# Mutating a minibinder against a Sordariaceae ADF-H domain-containing protein

The target was an ADF-H domain-containing protein from Sordariaceae.

Target sequence: MSLSTPEILTAYDAVRSDKSPINWLLLGNATPTSQQLTLKATGEGGIPELIKHLNPTEVAYAYVRVQYANDAESVRVKFALIIWIGEQTRVMRKARVSIESGEVKKVLAHHSVTVDAGEVRDIDEEEIVKRARKAGGADYNGGRG

Starting binder sequence: SSEEDEEEKRKILKGMYMVAEEYREVMKNGDGEEAEEEKEELKELYAELMRKLREVEARMAAQ

Structure prediction before any mutation:
């Protein structure tokens, strides 16, 4: 299975770029019976827009740019991988995620946070940002001791 | 890293468990062309998961 297609790599680069307004991409199956992952969507509306594309009967992989204030004067950018396994997904499809997700991580390699989700409520932007801040390790050290 | 390998192994084992459970359900429901086709697909997936598990275990043993 090759995930390094021009469409996917272009979308990945767009999400990573400070010069592109694209801040998320979604990979999913080309057809209900195909094992091939393709680029299903991209967007500029962040997690609130992305979650509208998630289907309870399917597996999907989202890569999303998040940012947070490091302090009053700086903003940090981090990336999250969301592994979506809809709760109504067939068992055969769910089981394949264990292999497939490894291949997806190789292509969407630069990410600080991985989220496993089966329902929209599992995707909490505040929690993702909190984890991204913690994973980055960078501190604003304004402490006096 | 061994932590990444352990997590990968755990996910593969979970997948194998899910396939084994589904296989038992298909066996319970008897024979039909669709049931036979599903049984073959489950066996193929289980074999693939087993091969991947062995690759991960070999990598862990080489560390």
């Amino acid at each position: 299975m090759s995930l390094s297609t021009p469409e996917i790599l272009t979308a990945y680069d767009a999400v990573r770029s400070d010069k592109s307004p694209i801040n998320w991409l979604l990979l999913g199956n080309a057809t209900p019976t195909s094992q091939q992952l393709t680029l299903k969507a991209t967007g500029e509306g962040g997690i609130p827009e992305l979650i509208k594309h998630l289907n309870p009967t399917e597996v999907a992989y989202a890569y999303v740019r998040v940012q947070y204030a490091n302090d009053a004067e700086s903003v940090r950018v981090k990336f999250a991988l969301i592994i979506w396994i809809g709760e109504q997904t067939r068992v055969m499809r769910k089981a394949r995620v264990s292999i497939e997700s490894g291949e997806v991580k190789k292509v969407l390699a630069h990410h600080s946070v991985t989220v496993d989700a089966g329902e929209v409520r599992d995707i909490d932007e505040e929690e993702i940002v909190k984890r991204a801040r913690k994973a980055g390790g960078a501190d604003y050290n304004g402490g006096r001791g | 890293s061994s932590e990444e390998d352990e997590e990968e192994k755990r996910k593969i084992l979970k997948g194998m468990y899910m396939v084994a459970e589904e296989y038992r359900e298909v066996m319970k429901n008897g024979d039909g062309e669709e049931a036979e086709e599903e049984k073959e697909e489950l066996k193929e997936l289980y074999a693939e998961l087993m091969r991947k598990l062995r690759e991960v275990e070999a990598r862990m043993a080489a560390q």

All structures and binding effects described here were computed, and it would take experiments to confirm them.

## The surface around target Ser98 and Ile99

The first variant combined p.Glu22Gln in binder helix 1 with p.Glu48Asp in helix 2. The starting design could not be placed reliably on the target, so neither glutamate had assignable contacts. The pair was predicted to leave binding about unchanged, and the starting design remained the parent. Gln22 rested against target Val91, while Asp48 only grazed target Arg96 and Ile99.

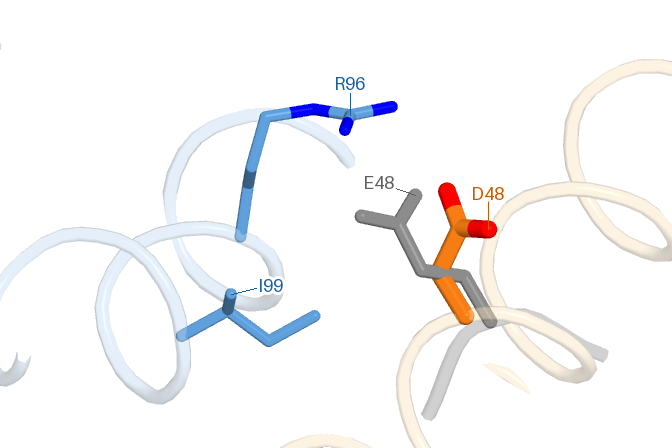
Binder p.Glu48Asp is shown with the old side chain in gray, the new one in orange, and target Arg96 and Ile99 in blue. In every panel, a dashed line is a polar contact in that particular model; the text follows the consensus of the predictions, so the two can differ.

Next came p.Ile12Leu in helix 1, where the old contacts were likewise undefined. This mutation was expected to enhance affinity, and the variant became the parent. Leu12 lay against target Ser98. Leucine branches farther from the backbone than isoleucine and generally suits a helix better, so either its shape or its helical preference may have helped.

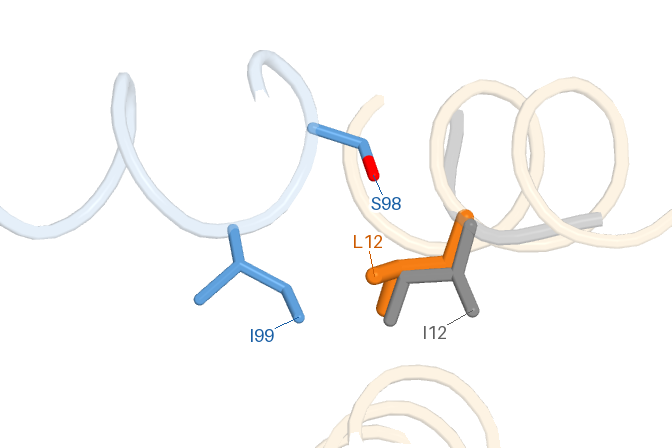
Binder p.Ile12Leu is shown with target Ser98 and Ile99.

With p.Leu12Lys, the leucine resting on target Ser98 gave way to a flexible, charged side chain. The modelled interface deteriorated sharply, and Leu12 stayed. The variant had no dependable placement on the target. A plausible reason was the cost of stripping water from a charge at a site suited to nonpolar packing.

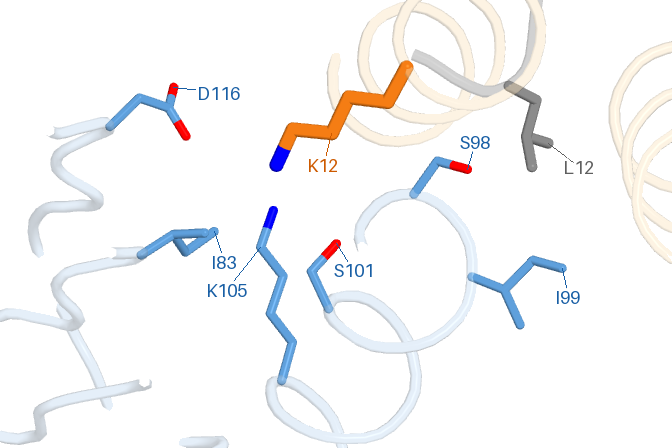
Binder p.Leu12Lys is overlaid on the parent's pose, near target Ser98, Ile99, Ser101 and Lys105.

Another helix 1 variant paired p.Leu12Arg with p.Gly15Trp. In the parent, Leu12 met target Ser98 and Gly15 just brushed target Ala95. This combination was computed to be highly unfavorable and was dropped. No convincing binding mode emerged. Charge at position 12 or bulk at position 15 could each have been responsible, and this variant could not separate them.

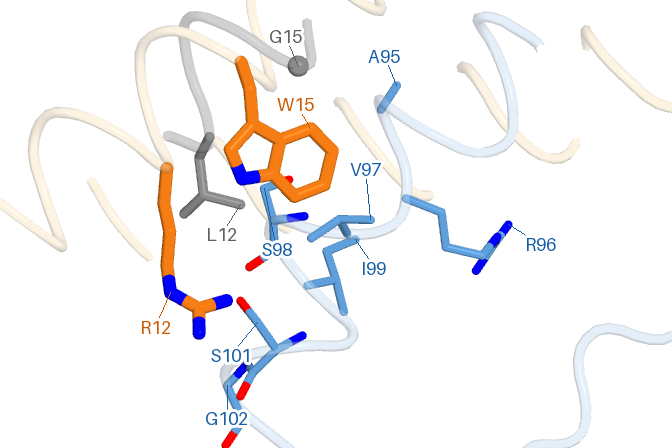
Binder p.Leu12Arg and p.Gly15Trp are overlaid on the parent's pose, near target Ala95, Ser98, Ile99 and Gly102.

## Target Met92 and the charged flanks

In helix 2, p.Glu41Pro replaced a glutamate that leaned on target Met92. Predicted affinity hardly moved, so the parent was retained. Pro41 still contacted the methionine. Proline often disturbs a helix, and the contacts did not explain why it was tolerated here.

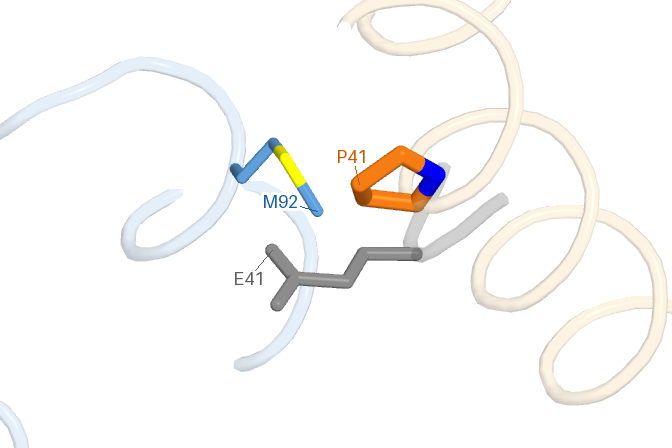
Binder p.Glu41Pro is shown beside target Met92.

The mutation p.Glu7Asp shortened an acidic side chain in helix 1 that sat near another negative charge, target Asp116. It was predicted to improve binding and was carried forward. Asp7 formed a salt bridge with target Lys105, although binder Glu41 lost its packing against target Met92. Removing one methylene probably put the carboxylate in a better electrostatic position, trading repulsion for attraction with no change in net charge.

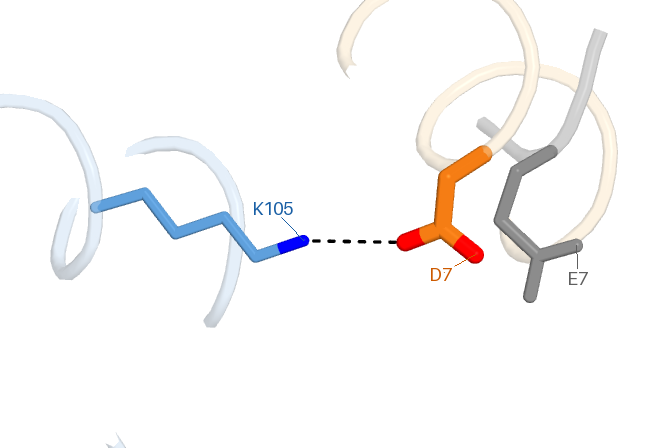
Binder p.Glu7Asp is shown with target Lys105.

On helix 2, p.Lys52Gln removed a lysine that lay against target Ile99, formed a salt bridge with target Glu103 and sat near the positive charge of target Lys106. The variant was expected to be a much weaker binder, and Lys52 was kept. The binder no longer settled into a reliable position. Giving up the lysine's charge pairing, its long aliphatic stem, or both presumably outweighed any relief from repulsion.

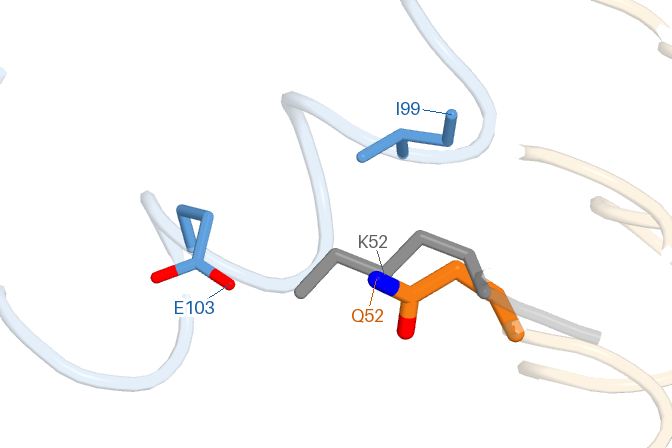
Binder p.Lys52Gln is shown with target Ile99 and Glu103.

## Along binder helix 1

The mutations p.Glu4Gln and p.Glu22Leu were made together. Glu4 had only marginal contact with target His111, and Glu22 rested on target Val91. Together they were expected to reduce affinity, so neither was adopted. Gln4 remained at the fringe of target His111, while Leu22 reached both target Val91 and Met92. The added hydrophobic contact did not explain the decline, and neither mutation could be blamed individually.

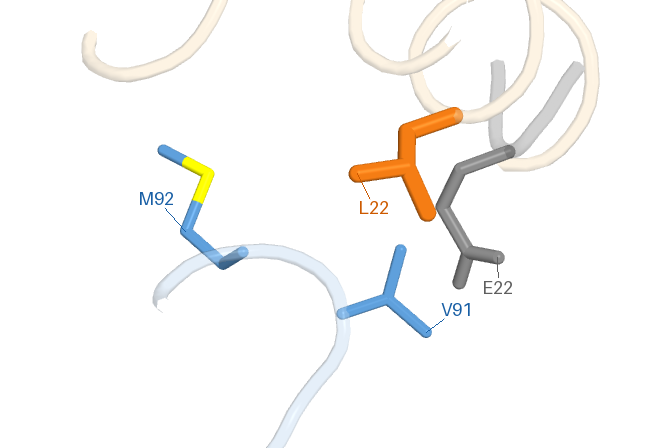
Binder p.Glu22Leu is shown with target Val91 and Met92.

In p.Glu8Gln, an amide replaced a carboxylate on a residue that skimmed target Gly102. The modelled interface improved greatly, making this variant the parent. Gln8 formed a hydrogen bond to the backbone of target Ser98. Elsewhere, binder Met18 and Leu49 gained packing against target Ala95 and binder Glu41 returned to target Met92, while binder Lys52 lost its salt bridge to target Glu103. Unlike a charged glutamate, glutamine can donate a hydrogen bond to a backbone carbonyl, which may have helped seat both helices.

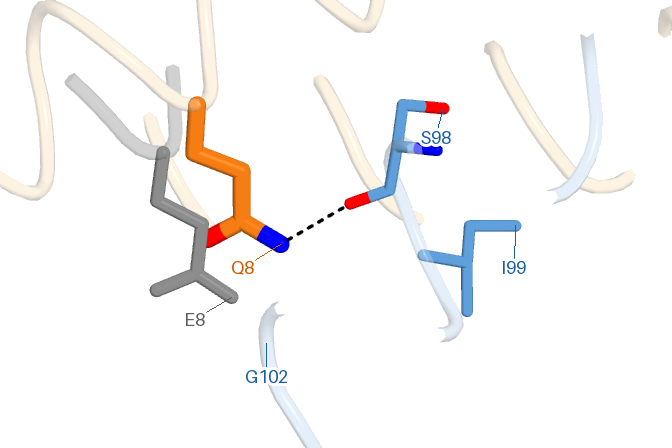
Binder p.Glu8Gln is shown with target Ser98, Ile99 and Gly102.

Binder Met18, now lying across target Lys94 and Ala95, was changed by p.Met18Leu. The mutation was computed to be roughly neutral and was not taken up. Leu18 made only glancing contact with target Val91 and Lys94, and binder Leu49 lost its packing with target Ala95. Those particular packing contacts apparently mattered little, or something else offset their loss.

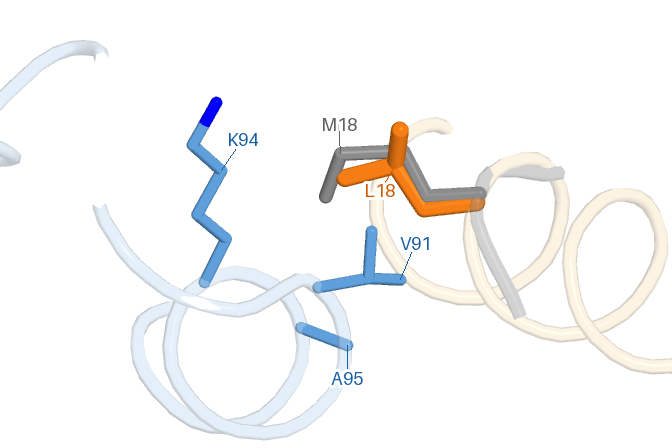
Binder p.Met18Leu is shown with target Val91, Lys94 and Ala95.

The next variant, p.Asp7Phe, put an aromatic ring in place of the aspartate that paired with target Lys105 and, in this parent, lay near target Asp116. It was predicted to impair binding severely, and Asp7 stayed. Phe7 scarcely reached target Asp116, the salt bridge was gone, and binder Leu49 came away from target Ala95. The ring seemed to find no packing on this charged patch that could repay the lost ion pair.

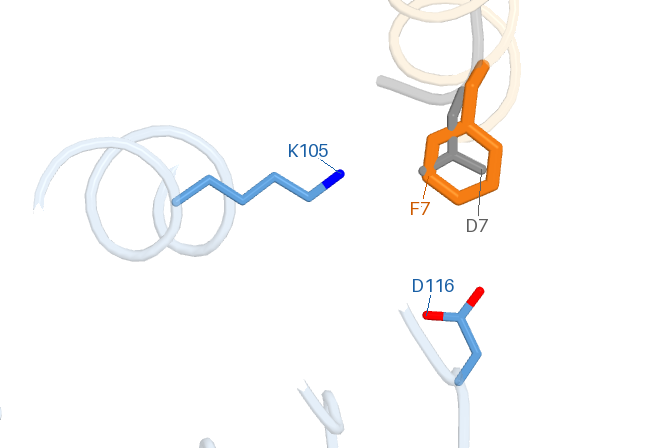
Binder p.Asp7Phe is shown with target Lys105 and Asp116.

## Target Val91, Ile99 and the strand at Asp116

One variant altered both helices, through p.Glu22Arg and p.Leu49Ile. Glu22 had contacted target Val91, and Leu49 had spanned target Ala95 and Ile99. The result was expected to be a stronger binder, and both mutations entered the parent. Arg22 stayed on target Val91, while Ile49 retained only target Ile99. Binder Leu12 gained packing with that isoleucine, binder Lys52 left it and recovered the salt bridge to target Glu103, and binder Leu45 lost its packing with target Met92. The benefit may have come from this redistribution, but it could not be assigned to either mutation alone.

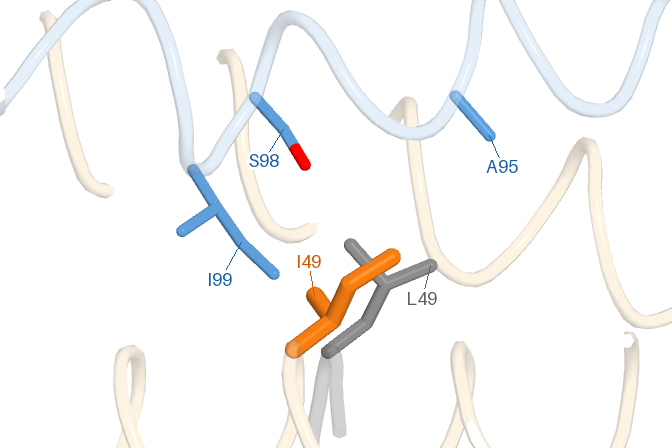
Binder p.Leu49Ile is shown with target Ala95, Ser98 and Ile99.

In helix 1, p.Lys11Arg exchanged one basic residue for another. Lys11 had rested on target Ser98 and formed a salt bridge with target Asp116, close to the like charge of target Lys105. The swap was computed to be favorable and was carried forward. Arg11 kept both charged neighbors but gave up the serine contact, and binder Leu45 regained target Met92. The broad guanidinium group may have paired with the aspartate in a better geometry, though the restored packing could also have contributed.

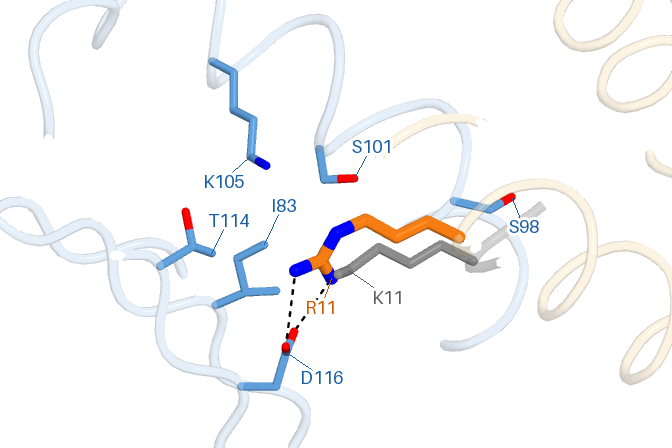
Binder p.Lys11Arg is shown with target residues including Ser98, Lys105 and Asp116.

## The patch at target Met92 and Ala95

The helix 2 mutation p.Leu42Tyr changed a leucine that nestled against target Met92. The modelled interface deteriorated, and the parent kept Leu42. Tyr42 made only faint contact with the methionine, although binder Val19 and Arg22 now packed against it. The larger, flatter ring probably fitted this spot less well than an aliphatic side chain.

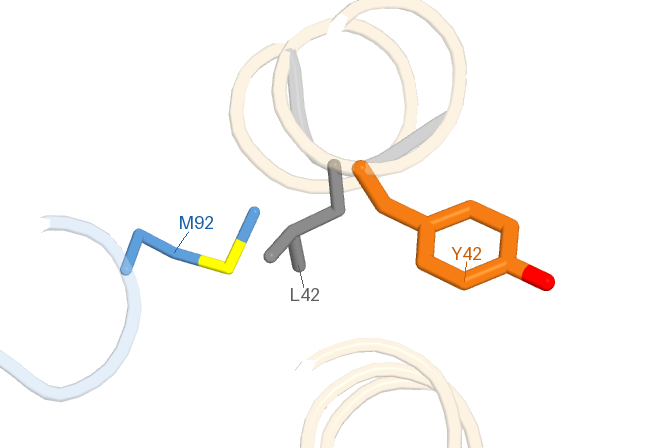
Binder p.Leu42Tyr is shown beside target Met92.

Then p.Met16Leu was combined with p.Glu41Gln. Met16, in helix 1, had no consistent contact with the target, whereas Glu41 touched target Met92. Binding was predicted to stay much the same, and the parent was unchanged. Leu16 likewise found no steady partner, and Gln41 preserved the methionine contact, suggesting that the negative charge at position 41 was dispensable.

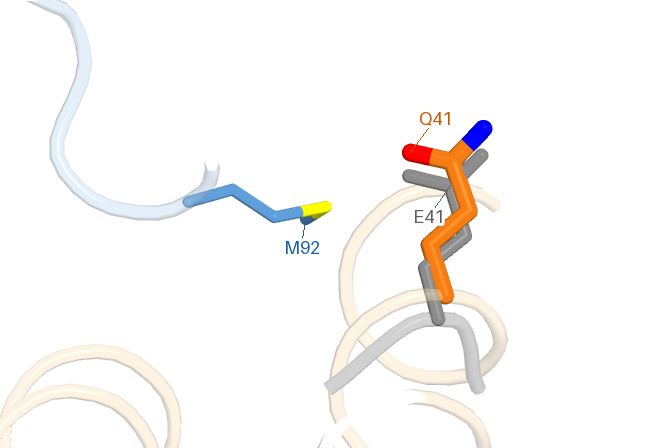
Binder p.Glu41Gln is shown beside target Met92.

Within helix 1, p.Val19Pro replaced a valine that only just reached target Ala95. This was expected to reduce affinity substantially, so Val19 was retained. Pro19 packed against target Ala95, but binder Leu45 lost its own packing there, while binder Lys52 regained target Ile99. Proline lacks the backbone hydrogen needed for helical hydrogen bonding, and it may have distorted helix 1 enough to outweigh the new contacts.

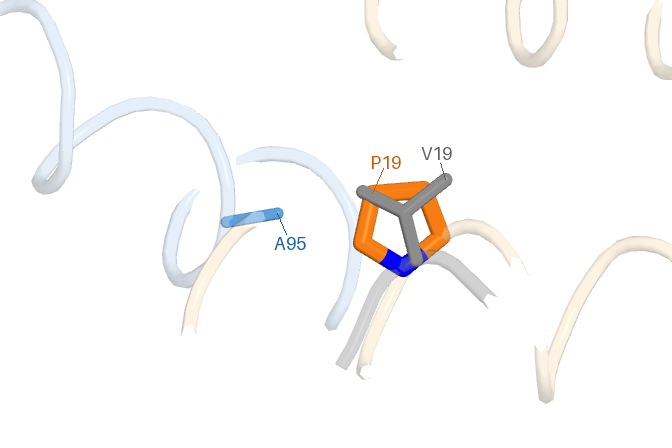
Binder p.Val19Pro is shown with target Ala95.

One helical turn away, p.Gly15Val added a branched side chain where glycine had lightly touched target Ala95 and Ser98. The mutation was computed to be strongly unfavorable and was discarded. The variant lacked a trustworthy position on the target. As with the earlier tryptophan-containing variant, a likely explanation was that helix 1 passed too close to the target here to accommodate the bulk.

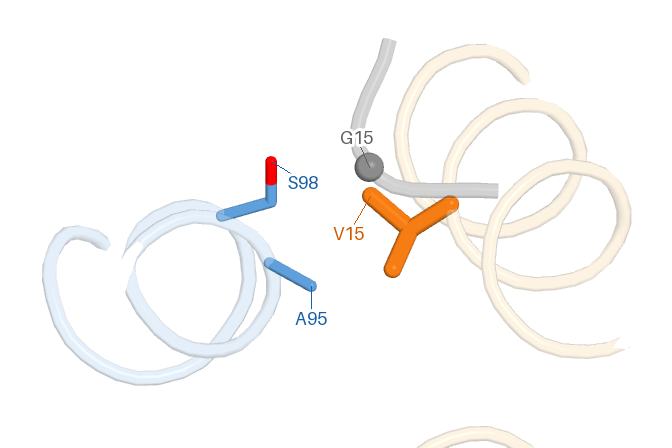
Binder p.Gly15Val is shown with target Ala95 and Ser98.

With p.Glu41Met, the glutamate beside target Met92 became a nonpolar residue. No appreciable change in affinity was expected, and Glu41 remained. Met41 made the same contact as glutamate, proline and glutamine had, so this position appeared largely indifferent to side-chain chemistry.

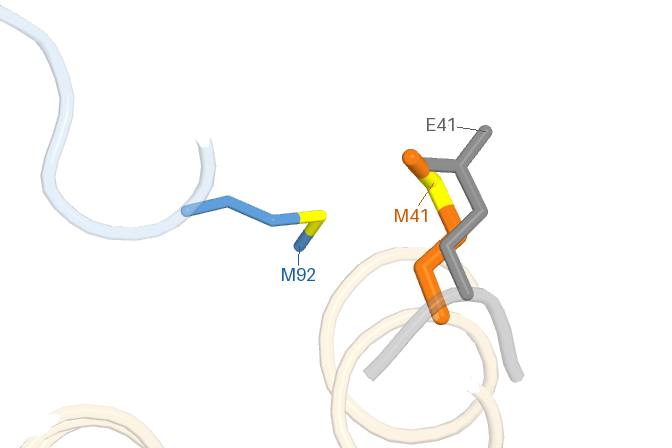
Binder p.Glu41Met is shown beside target Met92.

## The interface as a whole

The best design overall carried p.Glu7Asp, p.Glu8Gln, p.Lys11Arg, p.Ile12Leu, p.Glu22Arg and p.Leu49Ile. It was expected to be a far stronger binder than the starting design, and its interface was modelled with confidence.

Final binder sequence: SSEEDEDQKRRLLKGMYMVAERYREVMKNGDGEEAEEEKEELKELYAEIMRKLREVEARMAAQ

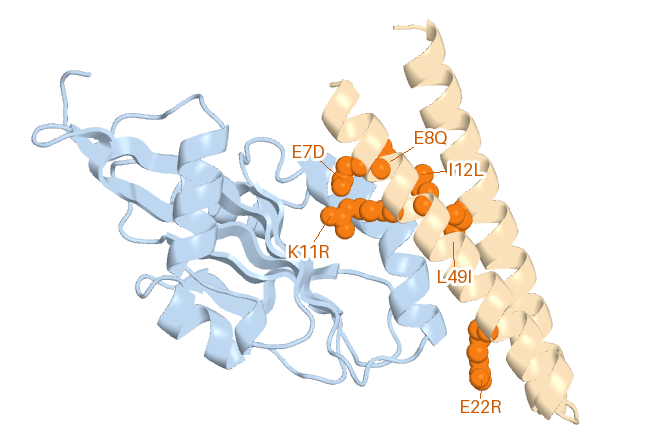
The whole final complex is shown with the target in pale blue, the binder in pale orange, and side chains that differ from the start as orange spheres.

The predictions favored a binder that laid mostly aliphatic side chains along the target's helical surface: Leu12 against target Ser98 and Ile99, Leu42 against target Met92, Leu45 across target Met92, Ala95 and Arg96, and Ile49 against target Ile99. Binder Met18 covered target Lys94 and Ala95 but could be exchanged for leucine, and binder position 41 tolerated every replacement tried. Binder Arg22, on target Val91, was favored only as a pair with Ile49, since neither was tested alone.

Around that core, the predictions favored complementary charges: binder Asp7 with target Lys105, binder Arg11 with target Asp116, binder Glu48 with target Arg96, and binder Lys52 with target Glu103. At binder position 8, they strongly preferred glutamine to glutamate, although its backbone hydrogen bond was not among the final design's main contacts.

The binder changes that the predictions argued against were a positive charge at position 12, bulk in place of Gly15, proline at 19, the aromatic rings tried at 7 and 42, and glutamine in place of Lys52.